Fitting a minibinder to a bacterial ester cyclase

This site on a bacterial ester cyclase poses a mixed chemical problem. It offers an exposed strand whose backbone can form hydrogen bonds, acidic side chains that are costly to strip of water, and small nonpolar patches on a neighbouring loop and helix. A binder, here a miniprotein of 63 residues, has to accommodate all of them with one face.

Target sequence: MTDHRQRTQDINDRTYAAWNAHDPDAVAAVFAEDAVVREIGSPIESHGRAAVRARAVALLTAFPDFHLERVELIIDGDRHADRWILTGTHQGELFGIPPTGRRVRIEGATFTRMGPDGLVAEDVHLSDLAGLMAQLSG

Starting binder sequence: MAKAEVRYRPKEERAYVKIIDGDEVVYLTVRIKPDDFDEEKTREAFEKRFNGDIEVDIKIEDD

Modelled complex:
Amino acid sequence: MTDHRQRTQDINDRTYAAWNAHDPDAVAAVFAEDAVVREIGSPIESHGRAAVRARAVALLTAFPDFHLERVELIIDGDRHADRWILTGTHQGELFGIPPTGRRVRIEGATFTRMGPDGLVAEDVHLSDLAGLMAQLSG
Amino acid sequence: MAKAEVRYRPKEERAYVKIIDGDEVVYLTVRIKPDDFDEEKTREAFEKRFNGDIEVDIKIEDD
């Protein structure tokens, strides 16, 4: 009983656990060595596990109380999409913006493709970046 | 002194960036079209961010 759905569910569960444990190594470990992470609306990409780890460190440093809530998960074979809510207090540099001390609540979605090794090959994030910037500006 | 390595691949429309600062190494990639890629502006951005305490090595790769 080792099918794509169960493996995808397990990886998705581990991803949220790793982020909420504030463990960048555990976050990176769910990704394939040559994985790509993209964000719609940003030209910045993370190519490779080391870059994914660095992205996790940056986010967890900017928000020491980072929390990620899974709202919905839809699985279709080796692909899945989840909808989430990110909360945290802006206490470190983020995208060149010095800490503002403001609390943020950002909704988003992620489209994920699994690789043949059972790890994440590609993440495409659709985050409410306009909402984030508005919340940091106020 | 920090060091930034930038390898721009026009066909991929990507700048591959490696930043070494002490024991820390950061990798990131920037999607940028050839018409928008500017070596001088890229160098200036790194120098400004590191208050001039950075060596910037930029190459445009043919592949």

All structures and outcomes here are computed, not measured, with each mutation's effect inferred from how a structure prediction model rates the interface.

On the target, S42 and P43 lie in a loop leading into the strand that holds I44, E45 and H47. A50, A51 and A54 are helical, and E93 sits in another loop. The binder starts with its third strand alongside the target's strand, the backbone of binder T29 hydrogen-bonded to that of target E45. Each round mutates the parent sequence, meaning the best design so far, and is compared with it. Mutations always refer to the binder.

Round 1. Binder R14, on the second strand, rests against target E45 and forms a salt bridge with it. What does R14Q do?

Result: The variant scores far below the parent sequence, and the model cannot place it reliably on the target. Glutamine can donate hydrogen bonds but is shorter and uncharged, so losing the salt bridge is the likely cause.

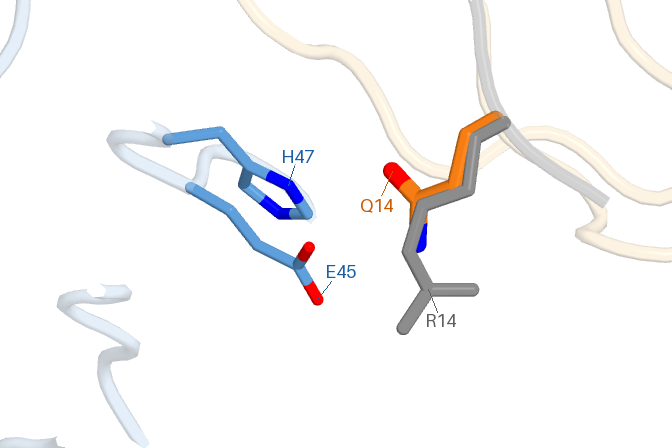
R14Q overlaid on the parent's pose, with the old side chain in gray, the new one in orange, and target E45 and H47 in blue. These views use one predicted model apiece and draw its polar contacts as dashes; the text goes by what most predictions agree on, which may be fewer bonds.

Round 2. On the binder's third strand, L28 grazes target E45. Binder R31 lies against target P43, shares a backbone hydrogen bond with it, and sits near the like-charged target R38. How do L28M and R31V fare together?

Result: The pair is predicted to weaken binding greatly, and no dependable pose emerges. Valine suits a strand but may be too short to cover P43, although methionine could share the blame.

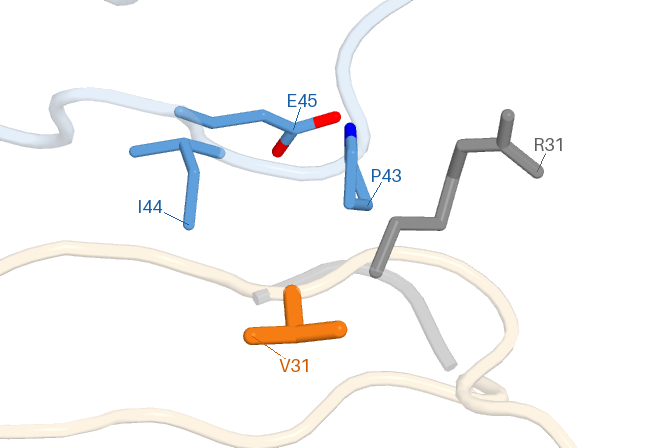
R31V overlaid on the parent's pose, beside target P43, I44 and E45.

Round 3. Binder L28 only brushes target E45, and F46, in the binder's helix, has no regular contact with the target. What follows from L28I with F46L?

Result: This design scores above the parent sequence and replaces it. I28 packs against target I44, while L46 remains off the interface. Binder R31 now also forms a salt bridge with target E45. Isoleucine's branched side chain favors strands and may steady this edge, but the two mutations are not tested apart.

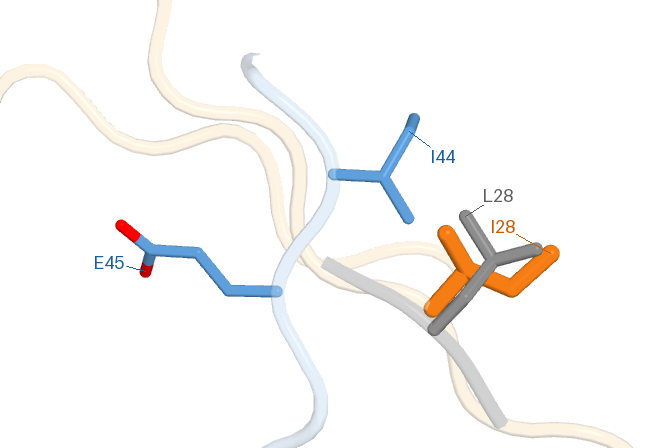
L28I with target I44 and E45.

Round 4. Binder R14 and R31 both pair with the charge of target E45, and R31 also holds target P43. What is the effect of R14A with R31Q?

Result: The score falls far below that of the parent sequence, with no trustworthy placement. Neither replacement is charged, which probably leaves E45 without a counterpart.

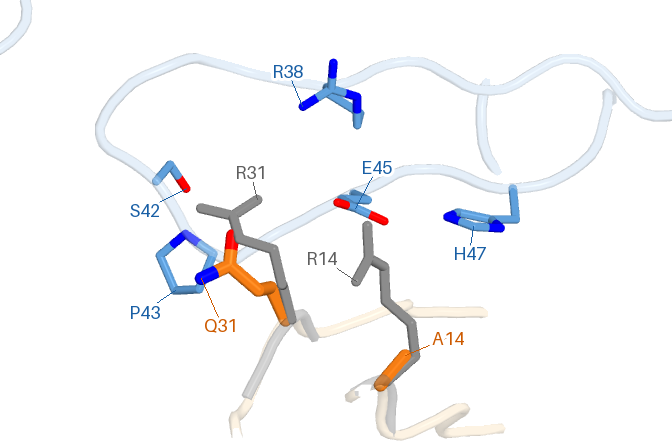
R14A and R31Q overlaid on the parent's pose, near target R38, S42, P43, E45 and H47.

Round 5. P10 and D36 sit in binder loops, and neither touches the target consistently. What happens with P10V and D36E?

Result: The pair is predicted to strengthen binding, and both mutations enter the parent sequence. Neither new residue settles against the target. Binder R14 stops packing against target E45 but keeps its salt bridge, and binder R31 now hydrogen-bonds to the backbone of target S42. The contacts do not clearly explain the gain, though the altered loops might adjust how the strands sit.

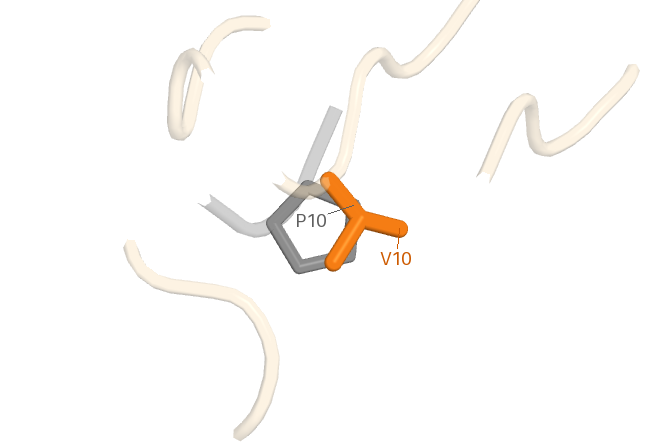
P10V, with no target residue close enough to draw.

Round 6. Binder R14 bridges to target E45, while binder R31 engages target S42, P43 and E45. How does R14H with R31L compare?

Result: It scores far below the parent sequence and has no convincing pose. Leucine could cover proline but has no polar group, and histidine is short and mostly neutral, so both salt bridges are presumably forfeited.

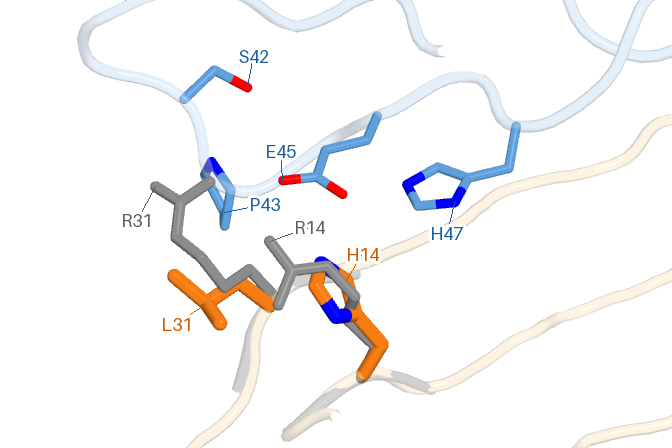
R14H and R31L overlaid on the parent's pose, near target S42, P43, E45 and H47.

Round 7. Binder R14 forms a salt bridge with target E45, and R49, in the binder's helix, forms one with target E93. What do R14K and R49K do?

Result: Predicted binding is much weaker. Neither lysine keeps a steady target contact. Binder Y16 also comes away from target H47, and binder Y27 from target A50 and A51. The charges are unchanged, so arginine's reach and its flat, hydrogen-bonding guanidinium group may matter at one or both positions.

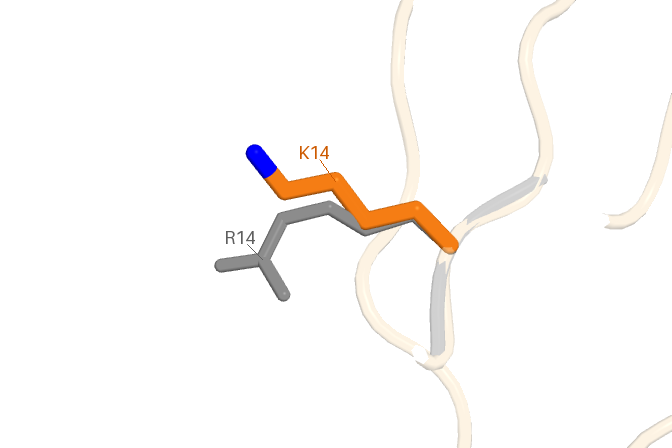
R14K with the old binder laid onto the new pose and no target residue close enough to draw.

Round 8. What does R14K do alone, replacing the arginine that pairs with target E45 while binder R49 stays?

Result: It too scores far below the parent sequence. K14 finds no lasting partner and the binder shifts, again losing the side-chain packing of Y16 and Y27. Instead, binder V26 meets target A50 and A51, and the backbone of Y27 bonds to that of target H47. This mutation is enough for a large loss, suggesting that arginine's particular grip on E45 helps align the strands.

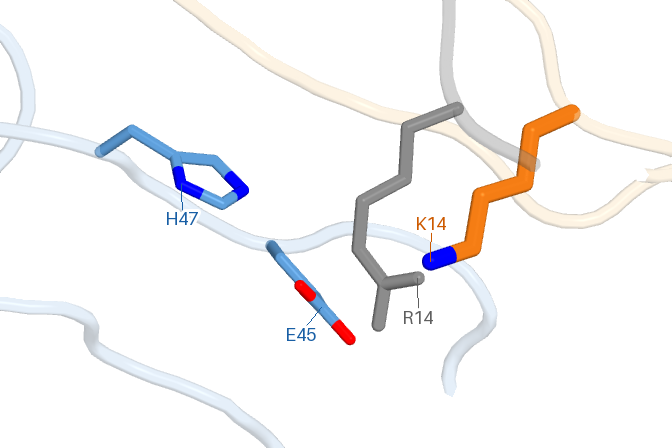
R14K with target E45 and H47.

Round 9. The salt bridges from binder R14 to target E45 and from binder R49 to target E93 are again at issue. What comes of R14D with R49K?

Result: A large weakening of binding is predicted. Neither new residue holds on to the target, and the binder shifts with the same exchange of contacts as in round 8. Aspartate may repel E45, but since lysine produces a similar shift, the missing arginine is the simpler explanation.

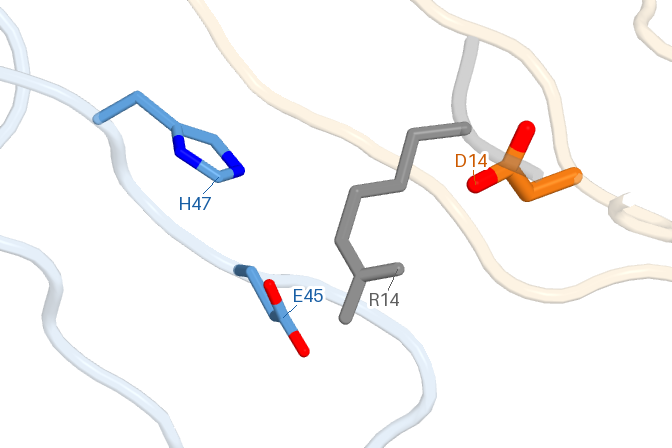
R14D with target E45 and H47.

Round 10. Binder V30, on the third strand, lightly touches target P43 and I44, and its neighbour R31 contacts target S42, P43 and E45. How do V30M and R31Q fare?

Result: The variant lands far below the parent sequence, its position on the target uncertain. Glutamine cannot preserve the salt bridge, and methionine is less suited to a strand than valine. Either could contribute.

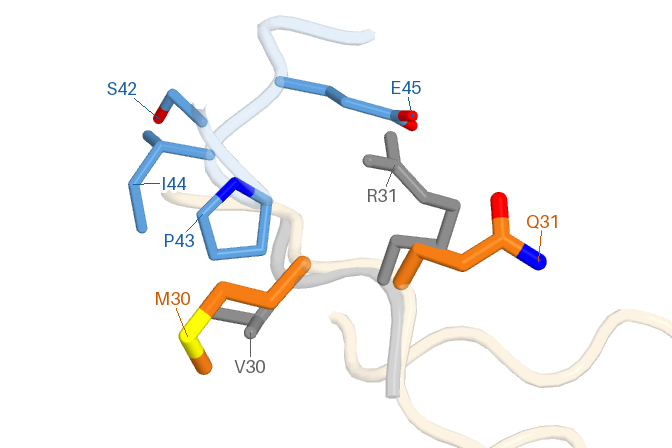
V30M and R31Q overlaid on the parent's pose, near target S42, P43, I44 and E45.

Round 11. Binder I19 lies on the second strand and makes no regular contact with the target. What does I19T do?

Result: It is predicted to weaken binding sharply, and no reliable pose is found. Interface contacts do not account for this. One possibility is that isoleucine supports the binder's own core in a way the smaller, polar threonine cannot.

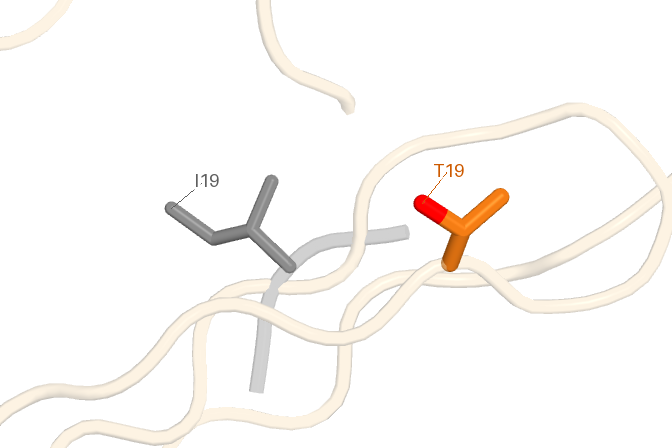
I19T overlaid on the parent's pose, with no target residue close enough to draw.

Round 12. Binder R14 pairs with target E45, and V25, on the binder's third strand, just reaches target A54. What is the outcome of R14E with V25T?

Result: The design scores far below the parent sequence and cannot be placed with confidence. Exchanging E45's positive partner for another acid is probably sufficient, so little can be learned about V25T.

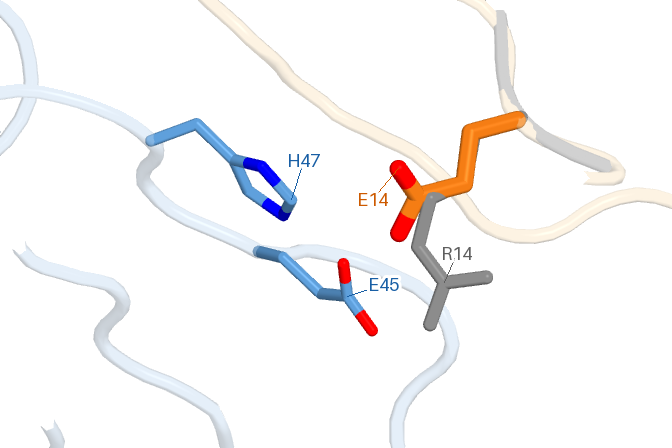
R14E overlaid on the parent's pose, near target E45 and H47.

Round 13. Binder R31 contacts target S42, P43 and E45, and also lies near the positive target R38. How does R31E change matters?

Result: Binding is predicted to be far weaker, with no secure pose. Glutamate might suit R38, but it can neither pair with E45 nor donate a side-chain hydrogen bond to S42. Those interactions appear to outweigh any repulsion between the arginines.

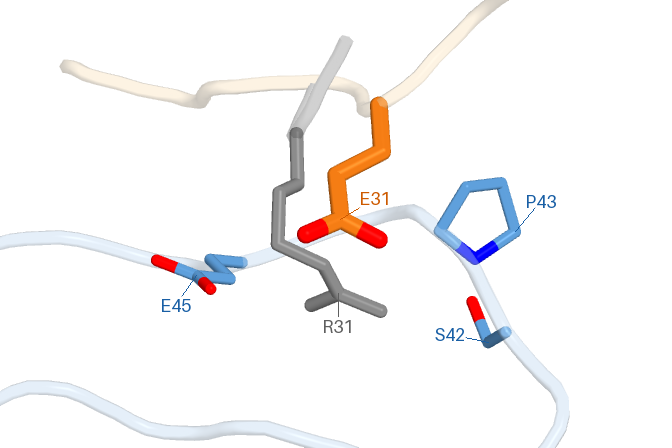
R31E with target S42, P43 and E45.

Round 14. Binder Y27, on the third strand, lays its ring against target A50 and A51. What happens with Y27D?

Result: The variant scores above the parent sequence and takes its place. D27 keeps the contact with A51 and gives up A50. Binder V30 now packs against target P43, and binder R31 no longer sits close to target R38. A smaller side chain may let the strand settle better, and a negative charge may suit the start of the target's helix, though no new polar bond is seen for D27.

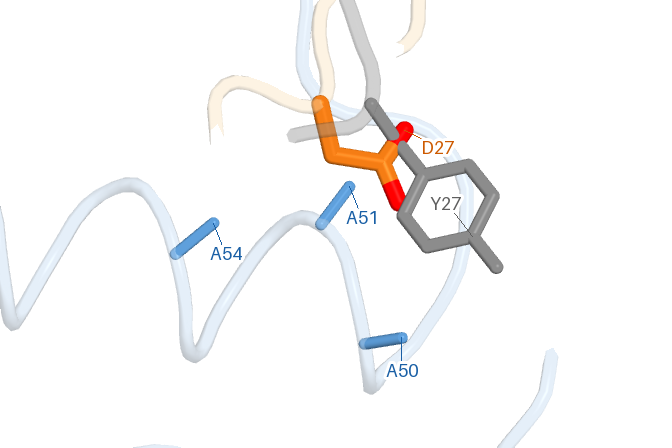
Y27D with target A50, A51 and A54.

Round 15. Binder Y16, on the second strand, rests on target H47, and binder I28 on target I44. What do Y16W and I28V do together?

Result: They score far below the parent sequence, leaving no credible pose. Tryptophan may crowd H47, or valine may fall short of I44, and this pairing cannot distinguish the two.

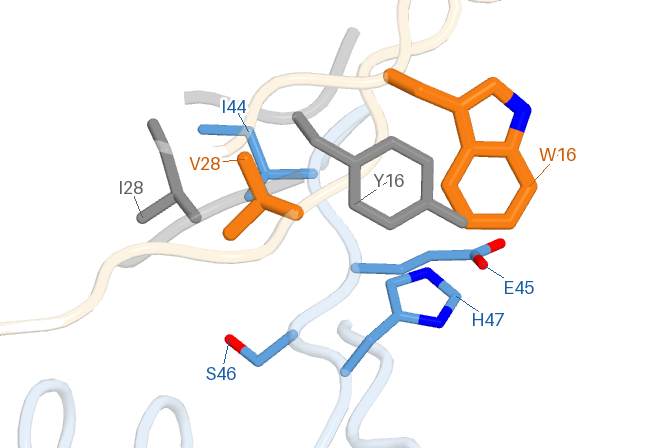
Y16W and I28V with target I44, E45, S46 and H47.

Round 16. Binder R31 still hydrogen-bonds to target S42 and P43, covers the proline and bridges to target E45. What is the effect of R31N?

Result: The model predicts much weaker binding and settles on no reliable arrangement. Asparagine is neutral, so this loss needs no charge repulsion to explain it. As with glutamate, the absence of a long, positive side chain is the likely cause.

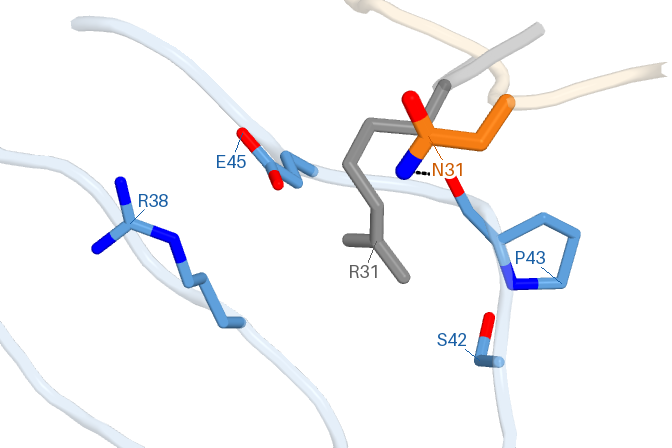
R31N with target R38, S42, P43 and E45.

Round 17. Binder R14 retains its salt bridge to target E45. How does R14N fare?

Result: Its score is far below that of the parent sequence, and its placement is unresolved. Like glutamine in round 1, a neutral amide seems unable to stand in for the guanidinium group.

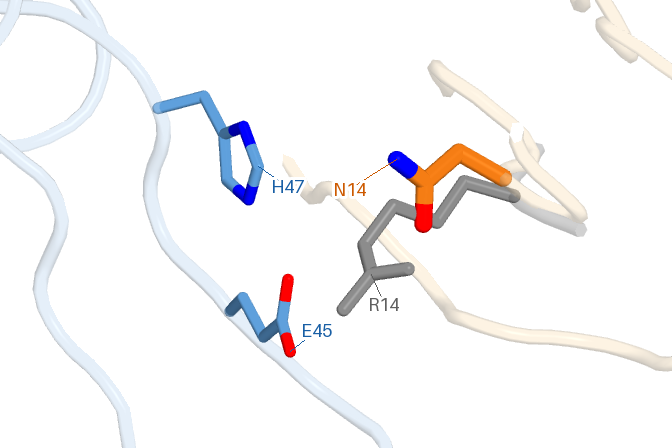
R14N overlaid on the parent's pose, near target E45 and H47.

Round 18. Binder R14 and R49 pair with target E45 and E93, respectively. What results from R14M with R49K?

Result: Predicted binding weakens greatly, and no firm pose remains. Methionine mimics arginine's nonpolar stem but offers nothing to a carboxylate. R49K has appeared only alongside mutations of R14, so its own effect is unknown.

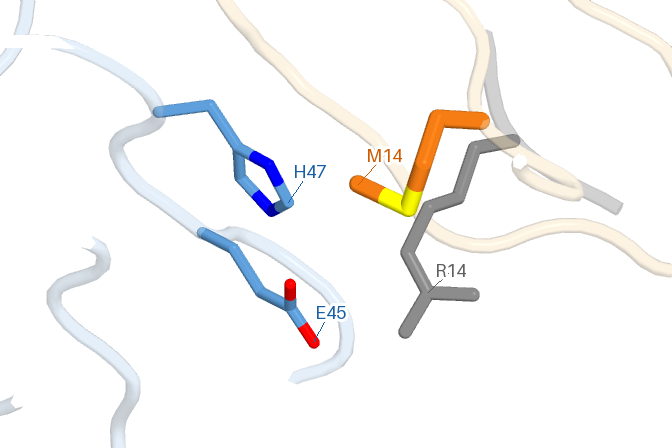
R14M with target E45 and H47.

Round 19. Binder V30 packs against target P43, next to R31 and its contacts with target S42, P43 and E45. What do V30W and R31H do?

Result: The pair scores far below the parent sequence, without a dependable pose. Histidine probably cannot span arginine's partners, and tryptophan may be too bulky beside P43.

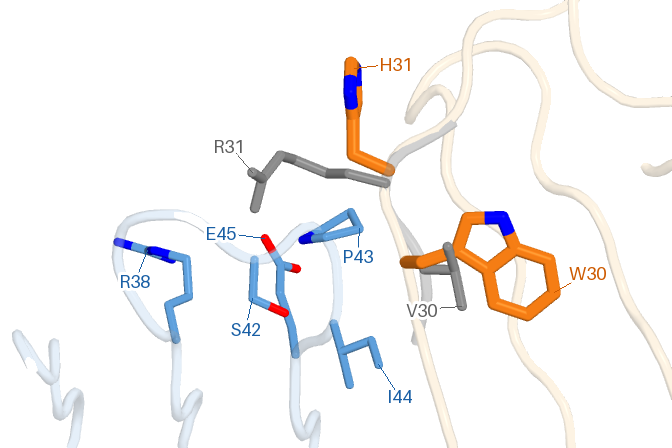
V30W and R31H overlaid on the parent's pose, near target R38, S42, P43, I44 and E45.

The best design is the one from round 14, carrying P10V, Y27D, L28I, D36E and F46L. It scores far above the starting binder, and its interface is predicted with confidence.

Final binder sequence: MAKAEVRYRVKEERAYVKIIDGDEVVDITVRIKPDEFDEEKTREALEKRFNGDIEVDIKIEDD

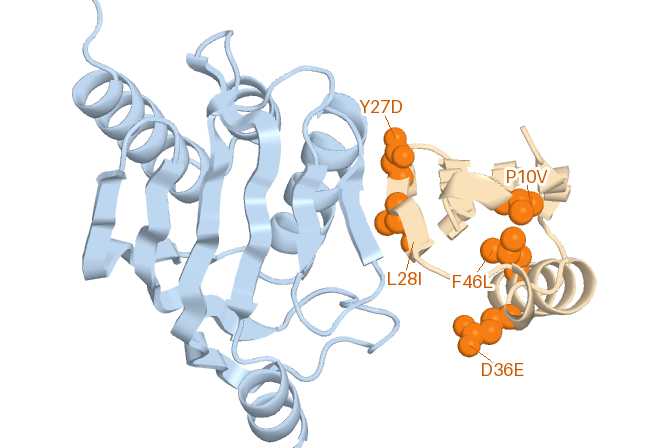
The final complex, with the target in pale blue, the binder in pale orange, and side chains that differ from the start as orange spheres.

The predictions favor a binder that pairs a strand with the target's exposed edge, through backbone hydrogen bonds from binder T29 to target E45 and from binder R31 to target P43. Above all, they favor arginine at binder positions 14 and 31, both forming salt bridges with E45, with R31 also reaching the backbone of target S42. Every variant that replaces either arginine scores far lower, even with lysine at 14. Binder R49 adds a salt bridge to target E93, though its importance is not tested alone.

Around these charges, the favored design uses modest, branched side chains: binder I28 on target I44, V30 on target P43, and T29 against target E45 and H47. Binder Y16 supplies a ring for H47, while at position 27 the small aspartate is preferred to tyrosine beside target A51. The predictions argue against neutral or acidic replacements at 14 and 31, and against threonine for I19 despite its lack of steady target contact. Extra bulk at 16 or 30 also calls for caution, although that evidence comes only from paired mutations.